Sequence edits to a minibinder against Bacillota ribonuclease HII

The starting design was a 63-residue minibinder that laid two helices against ribonuclease HII from Bacillota. All structures and effects on binding described here were computed rather than measured.

Target sequence: MALRELKGEKLEQELVRLEGMKEYEKAHPDCEMICGLDEAGRGPLAGPVAAGAVILPKDCTLLHLNDSKKLSPARRDALYDEIREKAVAWSVGIVTAEEIDALNILQATYEAMRRAVAGLGVTPDLFLNDALIVPGLPEDKQIKIIKGDAKSVSIAAASIMAKVTRDRMMEEYDRVWPAYGFAKHKGYGTKQHYEAIRENGLCPIHRKTFLKTIH

Starting design: MSEKLKRILRQIRKEIERIEELEAKVEATGDKDKQLVLLMEIRIINKIISQLISDAIREAKKQ

The two are predicted to dock like this:
């Protein structure tokens, strides 16, 4: 389905909404490099956890930018490309199912975020984090924001980079292990996914520590 | 060269280093399933590198 262009009153309303999502960024005018951080894929039974790190220009407008979960796949893909074009820096950190099993999901999430920040190629002045403080990043430069992907353009952009990257990885895994439905459920514990595990057992991208009680 | 282009090139370097780390893990394991998963991760990173190169070309055209 084609994406529609915003015009007139709807464009004006969207610009007001986006300005409201800059409150945290505007509260720190002395910070030139503000990095949004968010992850995707903590809950699934299979696949990686991904973290996005994004630094946006101060005068950046990304129409329709929102929590990645509220966007259609087509809108997320369009914003992914627009973020790549407009960002000062972006990166995605990936931690595999095997690494999640070796660590645990919380430590793996922190590691994905550290990998994302390391990949930026610049040192942020401030981090705006969705719901977490990341060990190993400067603690005095991190702000934890509950539901931050709905409240910060930086975190929302990071959420899109993480979500789109992770979803594309799950689609690739679906082509190799088609019995589980990864392209549809993205590794989450749906009825289809549990039934496929019961019938076929685990495949190499299953998080075995999440699934010890099933088989 | 612009600062953005320099940053993109640094990011490409970091992604190449990640591929080298994953390649070493492929060489170290005898587990065929683990080898396959590692190669698929390398393929995903290669797609990210391709995107970064496209971004670098776009930035270079602005110079």
């Amino acid at each position: 389905m084609a994406l529609r262009e915003l015009k007139g009153e709807k464009l004006e309303q969207e610009l007001v909404r986006l300005e409201g999502m800059k409150e945290y960024e505007k509260a720190h005018p002395d910070c030139e490099m503000i990095c949004g951080l968010d992850e995707a894929g903590r809950g699934p039974l299979a696949g990686p956890v991904a973290a996005g790190a994004v630094i946006l220009p101060k005068d950046c407008t990304l129409l329709h930018l929102n929590d990645s979960k509220k966007l259609s796949p087509a809108r997320r893909d369009a914003l992914y490309d627009e973020i790549r074009e407009k960002a000062v820096a972006w990166s995605v950190g990936i931690v595999t199912a095997e690494e999640i099993d070796a660590l645990n999901i919380l430590q793996a999430t922190y590691e994905a975020m550290r990998r994302a920040v390391a990949g930026l190629g610049v040192t942020p002045d401030l981090f705006l984090n969705d719901a977490l403080i990341v060990p190993g990043l400067p603690e005095d430069k991190q702000i934890k924001i509950i539901k931050g992907d709905a409240k910060s353009v930086s975190i929302a952009a990071a959420s899109i980079m993480a979500k789109v990257t992770r979803d594309r990885m799950m689609e690739e895994y679906d082509r190799v292990w088609p019995a589980y439905g990864f392209a549809k459920h993205k590794g989450y514990g749906t009825k289809q996914h549990y039934e496929a595990i019961r019938e076929n057992g685990l495949c190499p991208i299953h998080r075995k520590t999440f699934l010890k009680t099933i088989h | 060269m612009s600062e953005k282009l320099k940053r993109i090139l640094r990011q490409i370097r970091k992604e190449i280093e990640r591929i080298e780390e994953l390649e070493a893990k492929v060489e170290a394991t005898g587990d065929k399933d683990k080898q396959l998963v590692l190669l698929m991760e390398i393929r995903i990173i290669n797609k990210i590198i391709s995107q970064l190169i496209s971004d670098a070309i776009r930035e270079a055209k602005k110079q």

Below, residues numbered 80 or higher are the target's, and the rest are the binder's. The first helix hydrogen-bonded to the target backbone through Lys4, Arg7, Arg10 and Gln11. The second set Leu36, Val37 and Met40 against a hydrophobic patch around Trp177, paired Arg43 and Lys47 with Glu172, and ran on toward Tyr80, Arg84 and Trp90. Each variant was compared with its parent, the best design up to that point.

The binder bearing Met40→Tyr + Arg43→Ile was predicted to underperform the parent. Tyr40 kept Tyr173 and Val176 but lost methionine's contacts with Glu172 and Trp177, and Leu36 also left Trp177. Ile43 gave up the Glu172 salt bridge and found no lasting partner. Either edit could have been responsible.

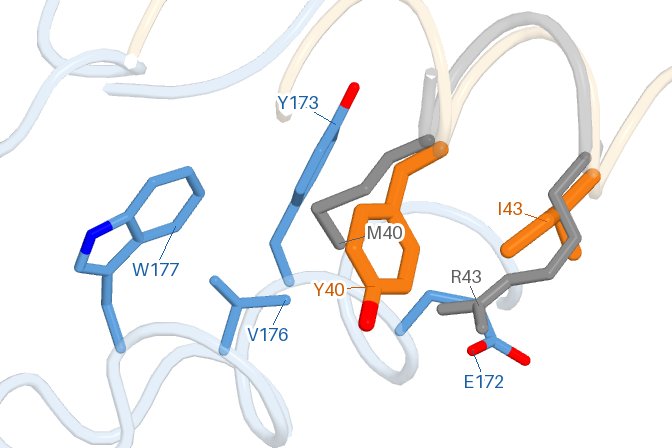
Met40→Tyr + Arg43→Ile near target Glu172, Tyr173, Val176 and Trp177, with old side chains gray, new ones orange and target residues blue. Dashes in these pictures mark polar contacts in a single prediction; the description keeps to bonds found in a majority of the models.

The computed binding call for Met40→Leu + Lys47→Arg + Gln51→Glu was a gain. Leu40 still covered Tyr173, Val176 and Trp177. Glu51 retained glutamine's contacts with Tyr80 and Arg84 and added a salt bridge to Arg168. Arg47 left Glu172 to lie against Arg168, a like-charge pairing that the new carboxylate may have offset. All three edits were carried forward.

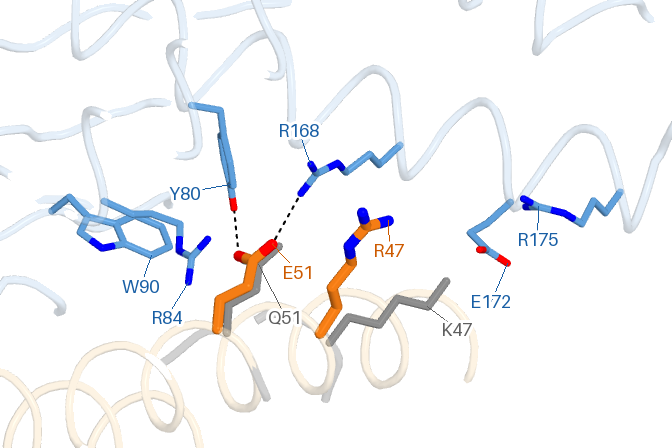
Gln51→Glu and Lys47→Arg with target Tyr80, Arg84, Arg168 and Glu172.

Glu41→Arg + Arg47→Leu was predicted to reduce affinity sharply. Arg41 rested on Thr96, which glutamate had only grazed, but Leu47 lost Arg168 and made no stable replacement contact. Val37 also left Ile205, and Lys4 lost its bond to Ala87. Leucine was perhaps too short and nonpolar for the charged surface facing position 47.

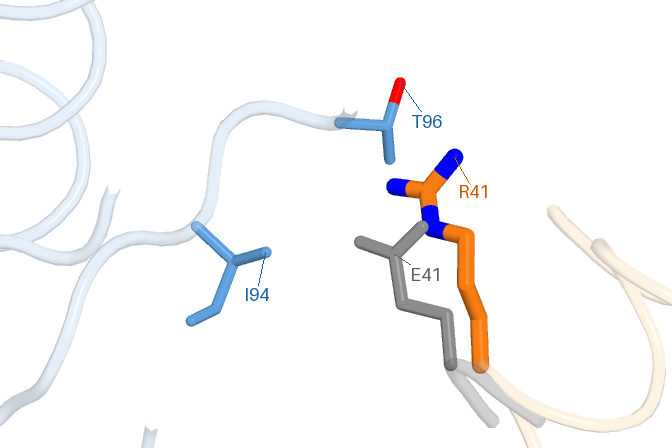
Glu41→Arg beside target Ile94 and Thr96.

Under Glu41→Gln + Arg43→Tyr, the modelled interface became weaker. Gln41 remained as peripheral as glutamate, while Tyr43 lay against Glu172 without arginine's salt bridge. Contacts of Val37 with Ile205 and of Ile48 with Trp90 also disappeared. The missing charge was a plausible cause.

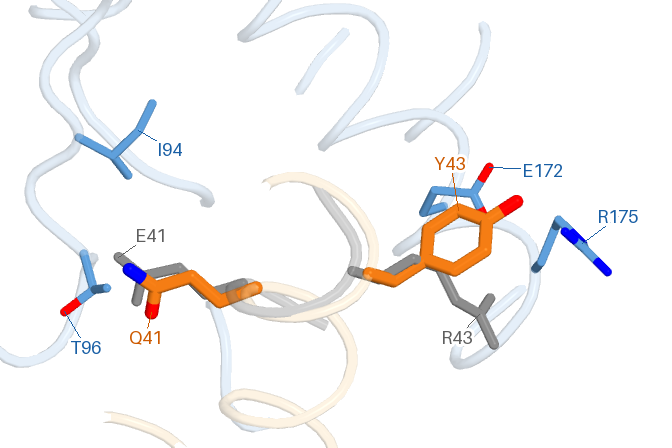
Arg43→Tyr and Glu41→Gln with target Ile94, Thr96, Glu172 and Arg175.

Versus the parent, the Arg7→Tyr + Glu41→Ser variant was predicted to be the stronger binder. Arg7 had lain against Val88 and Val122, whereas Tyr7 met Ala89 and hydrogen-bonded to the Leu120 backbone. Ser41 only brushed Met169. Gln11 switched its backbone bond from Trp90 to Gly119, and Lys4 and Arg10 lost theirs to Ala87 and Gly121. An uncharged residue may have suited the nonpolar surroundings of position 7. This variant became the parent.

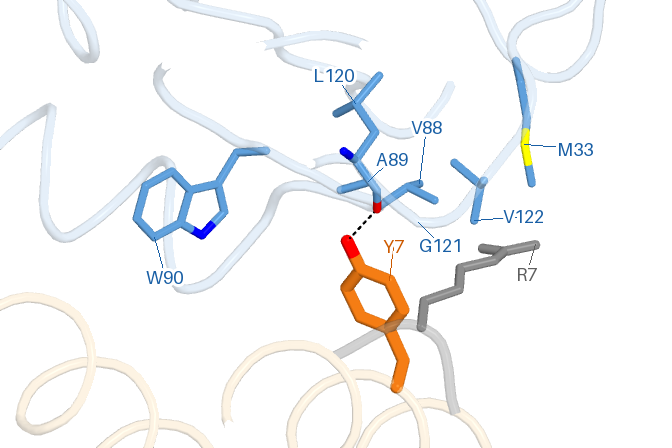
Arg7→Tyr among target Val88, Ala89, Leu120 and Val122.

With Tyr7→Arg + Ile44→His + Arg47→Tyr, predicted engagement with the target faded. Arg7 touched only Val122, although the earlier backbone bonds of Lys4, Arg10 and Gln11 returned. His44 kept Met169 but not Arg168, and Tyr47 moved from Arg168 to Glu172. Losing the contacts around Arg168 may have outweighed the restored bonds.

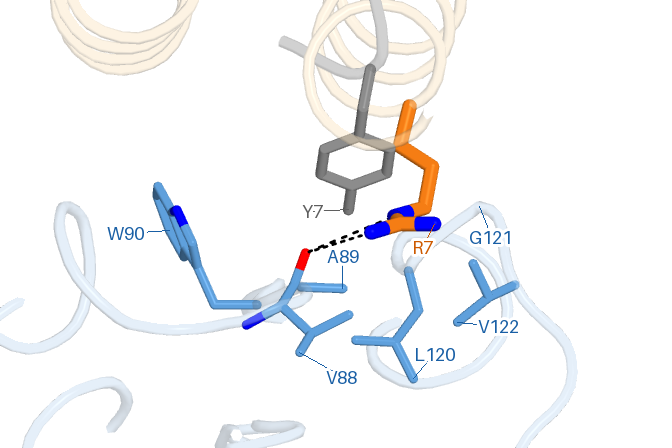
Tyr7→Arg among target Ala89, Leu120 and Val122.

The binder bearing Leu40→Tyr + Arg43→Phe + Arg47→Phe fell far short of the parent in the prediction. Tyr40 again missed Trp177, as did Leu36. The phenylalanines lay against Glu172 and Arg168, but the salt bridge at position 43 was gone and Ile44 lost Arg168. Minor gains elsewhere, including Val37 against Pro204, apparently could not compensate for placing rings on this charged surface.

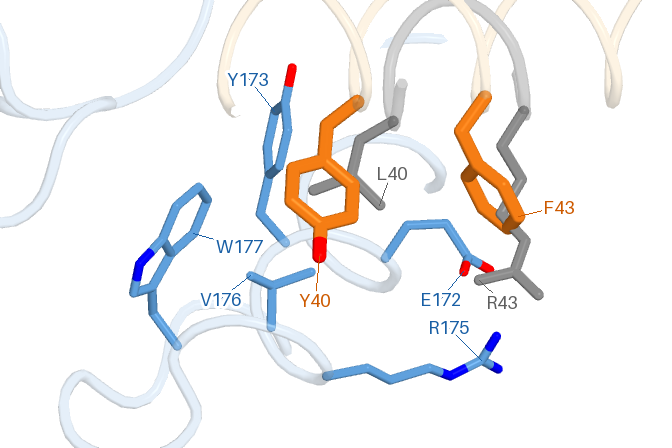
Leu40→Tyr and Arg43→Phe with target Glu172, Tyr173, Val176 and Trp177.

For Ile44→Met + Arg47→Lys, the computed call was essentially no change. Met44 kept Met169 but lost Arg168, and Lys47 exchanged Arg168 for a salt bridge with Glu172, close to Arg175. The trade seemed even, and the parent was retained.

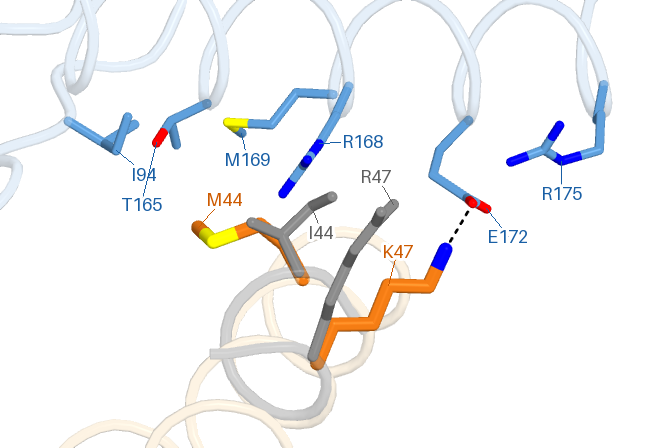
Ile44→Met and Arg47→Lys with target Arg168, Met169, Glu172 and Arg175.

Val37→Ala + Arg43→Glu was predicted to lower affinity greatly. The smaller Ala37 lost Ile205 and only skimmed Trp177. Glu43 formed a salt bridge with Arg175 but sat beside Glu172, turning an attraction into a likely repulsion. Both edits may have contributed.

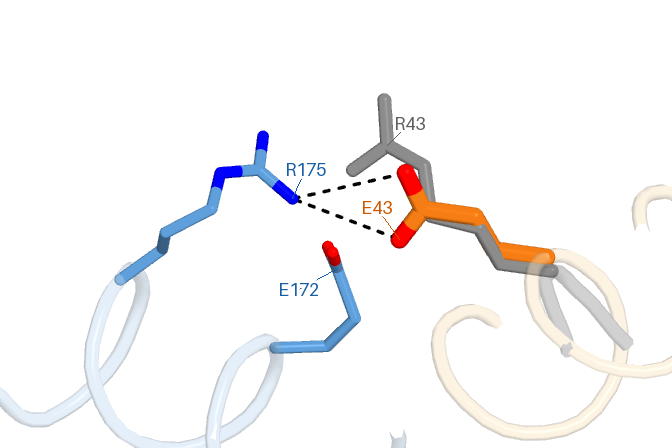
Arg43→Glu near target Glu172 and Arg175.

Under Tyr7→Ile + Ser41→His, the modelled interface became stronger. Ile7 gave up tyrosine's bond to Leu120 but touched both Ala89 and Val122, and His41 reached Ile94, where serine had made little contact with anything. Lys4 and Arg10 regained their bonds to Ala87 and Gly121, and Gln11 returned from Gly119 to Trp90. Isoleucine seemed to supply nonpolar contact without disturbing these bonds. Both edits were carried forward.

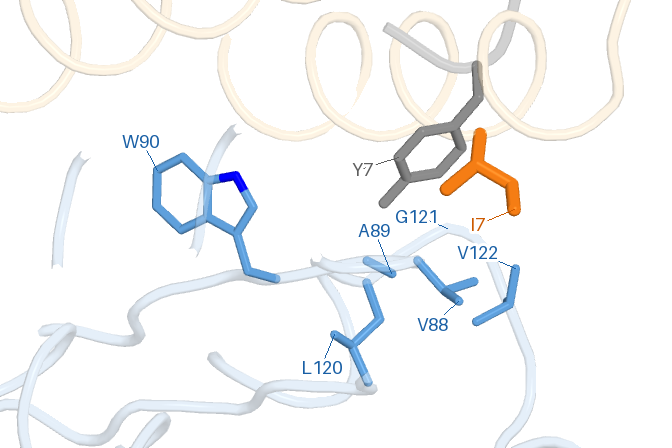
Tyr7→Ile among target Ala89, Trp90, Gly121 and Val122.

The Leu40→Met + Ile44→Val variant was predicted to bind about as well as the parent. Met40 covered the same hydrophobic patch and added Glu172, while the shorter Val44 kept only Met169. Ile7 lost Ala89 and Leu36 lost Val176. These aliphatic exchanges appeared tolerable but were not adopted.

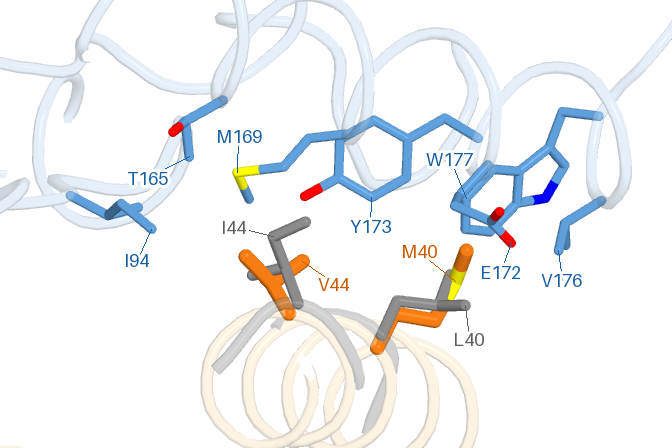
Leu40→Met and Ile44→Val with target Met169, Tyr173, Val176 and Trp177.

With Lys14→Leu + Ser54→Gln, predicted engagement remained steady. Leu14 rested on Gly119 as lysine had, suggesting that charge mattered little there. Gln54 hydrogen-bonded to Arg84, which serine had scarcely reached, while Ile7 lost Ala89. The parent was kept.

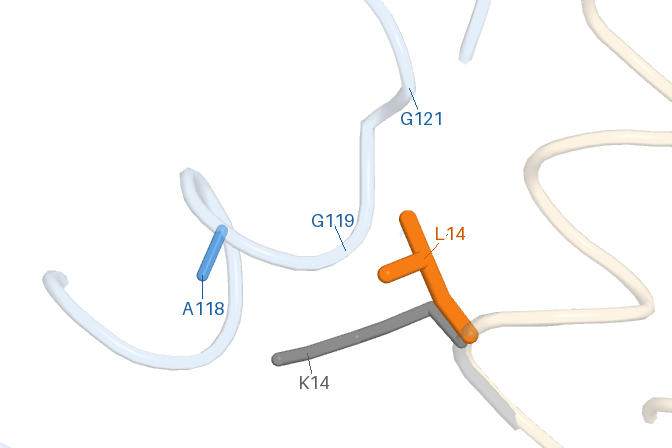
Lys14→Leu beside target Ala118, Gly119 and Gly121.

The binder bearing Lys4→Tyr + Gln11→Val was predicted to do worse than the parent. Tyr4 lay against Val88 instead of bonding to the backbone of Glu85 and Ala87. Val11, with no polar side-chain group, lost the Trp90 bond and only grazed Leu120. Exposed backbone here probably favored hydrogen-bonding partners over hydrophobic ones.

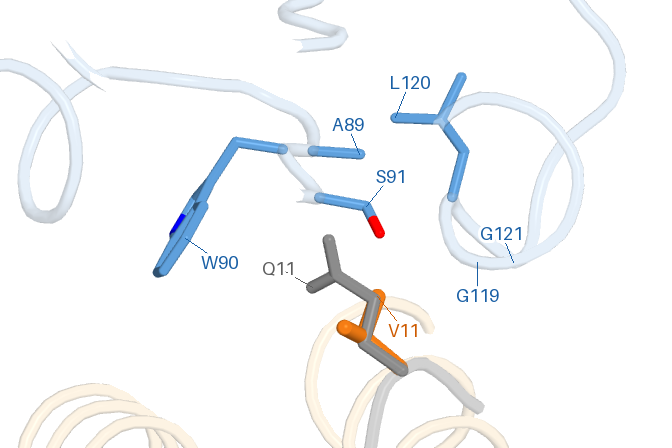
Gln11→Val near target Trp90, Gly119 and Leu120.

The computed call for Ile7→Arg + Val26→Ile + Leu40→Met was a loss. Arg7 traded Ala89 for Val88, position 26 stayed clear of the target, and Met40 again added Glu172. Lys25 gained a salt bridge with Glu99, but Gln11, Leu36 and Ile44 lost Leu120, Val176 and Arg168, respectively. Since Met40 had been tolerated earlier, Arg7 was the likeliest cause.

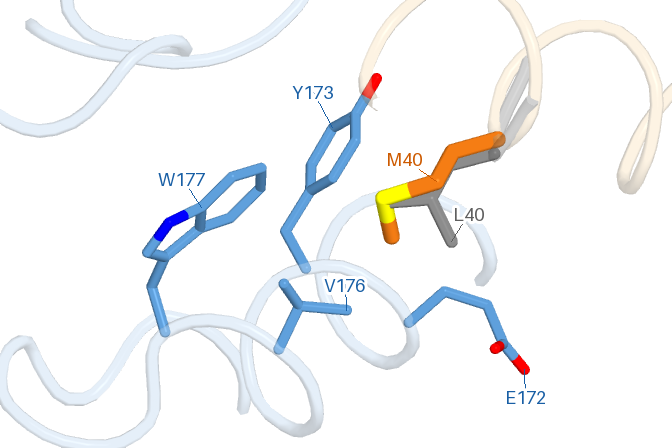
Leu40→Met with target Glu172, Tyr173, Val176 and Trp177.

Lys4→Arg + Glu15→Lys was predicted to preserve affinity. Arg4 kept lysine's backbone bonds and added one to Arg84. Lys15 bonded to Ser91, which glutamate had only brushed, and to the Val92 backbone. However, Arg18 lost its backbone bonds to Val92 and Arg115 and lay against the like-charged Arg115, perhaps cancelling the gains. The parent was unchanged.

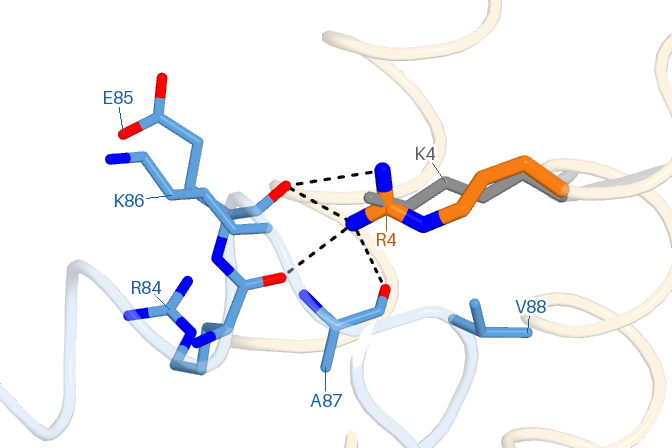
Lys4→Arg beside target Arg84, Glu85 and Ala87.

Under Gln11→Leu + Glu15→Met + Arg47→Lys, the modelled interface weakened. Leu11 lost the Trp90 backbone bond, although Met15 now touched that residue. Ile7 shifted from Ala89 and Val122 to Val88, and Arg10 lost its bond to Gly121. Lys47 returned to Glu172, an arrangement tolerated before, so the loss more likely arose in the first helix.

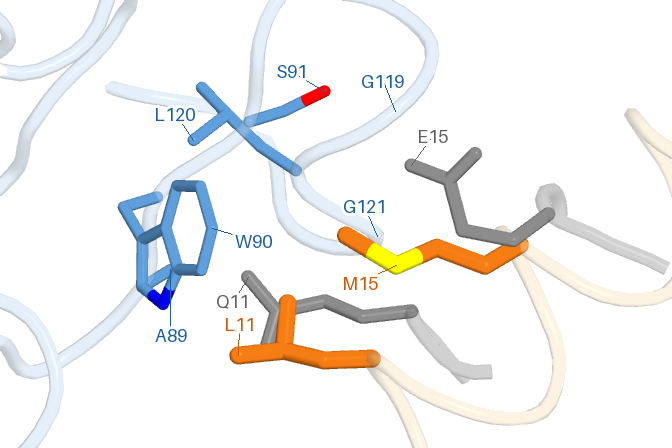
Gln11→Leu and Glu15→Met near target Trp90, Ser91, Gly119 and Leu120.

The Lys34→Arg + Ile48→Phe variant was expected to be roughly the parent's equal as a binder. Arg34 maintained the Glu98 salt bridge. Phe48 reached beyond isoleucine's partner Trp90 to Val92, Ile94 and Thr165, while Ile7 lost Ala89 and Ile44 lost Arg168. The contacts did not clearly explain why the ring's wider reach brought no benefit, and neither edit was kept.

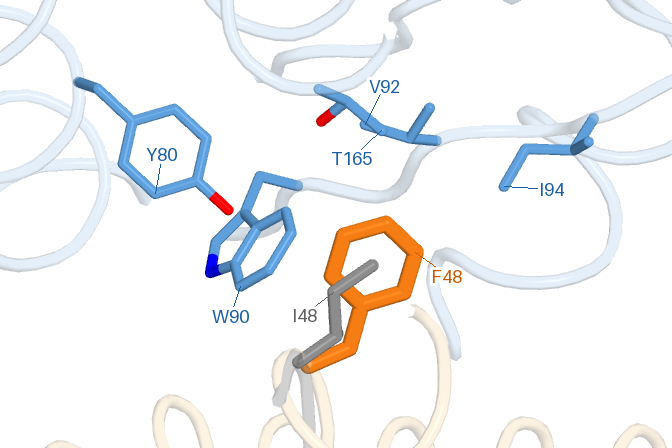
Ile48→Phe among target Trp90, Val92, Ile94 and Thr165.

The best design overall was the Tyr7→Ile + Ser41→His variant, which differed from the start by Arg7→Ile + Met40→Leu + Glu41→His + Lys47→Arg + Gln51→Glu. It was predicted to bind far better than the starting design, and its interface was modelled with confidence.

Final design: MSEKLKIILRQIRKEIERIEELEAKVEATGDKDKQLVLLLHIRIINRIISELISDAIREAKKQ

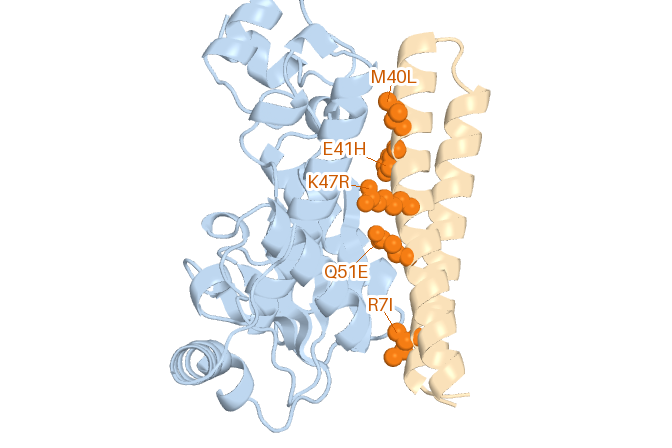
The final complex, with the target pale blue, the binder pale orange and side chains that differ from the start as orange spheres.

Because edits were always combined, preferences at single positions remained inferences. On the first helix, the predictions favored isoleucine over arginine at position 7, facing Ala89 and Val122, with backbone hydrogen bonds from lysine or arginine at 4 and glutamine at 11. On the second, they favored leucine or methionine at 40 against Tyr173, Val176 and Trp177, supported by Leu36 and Val37, with histidine at 41 against Ile94, an aliphatic residue at 44 against Met169 and a hydrophobic one at 48 against Trp90. The charged surface was best matched by Arg43 opposite Glu172, arginine or lysine at 47, and Glu51 reaching Tyr80, Arg84 and Arg168. The predictions argued against hydrophobic replacements at 4 and 11, alanine at 37, tyrosine at 40, and removal of the positive charge at 43 or 47.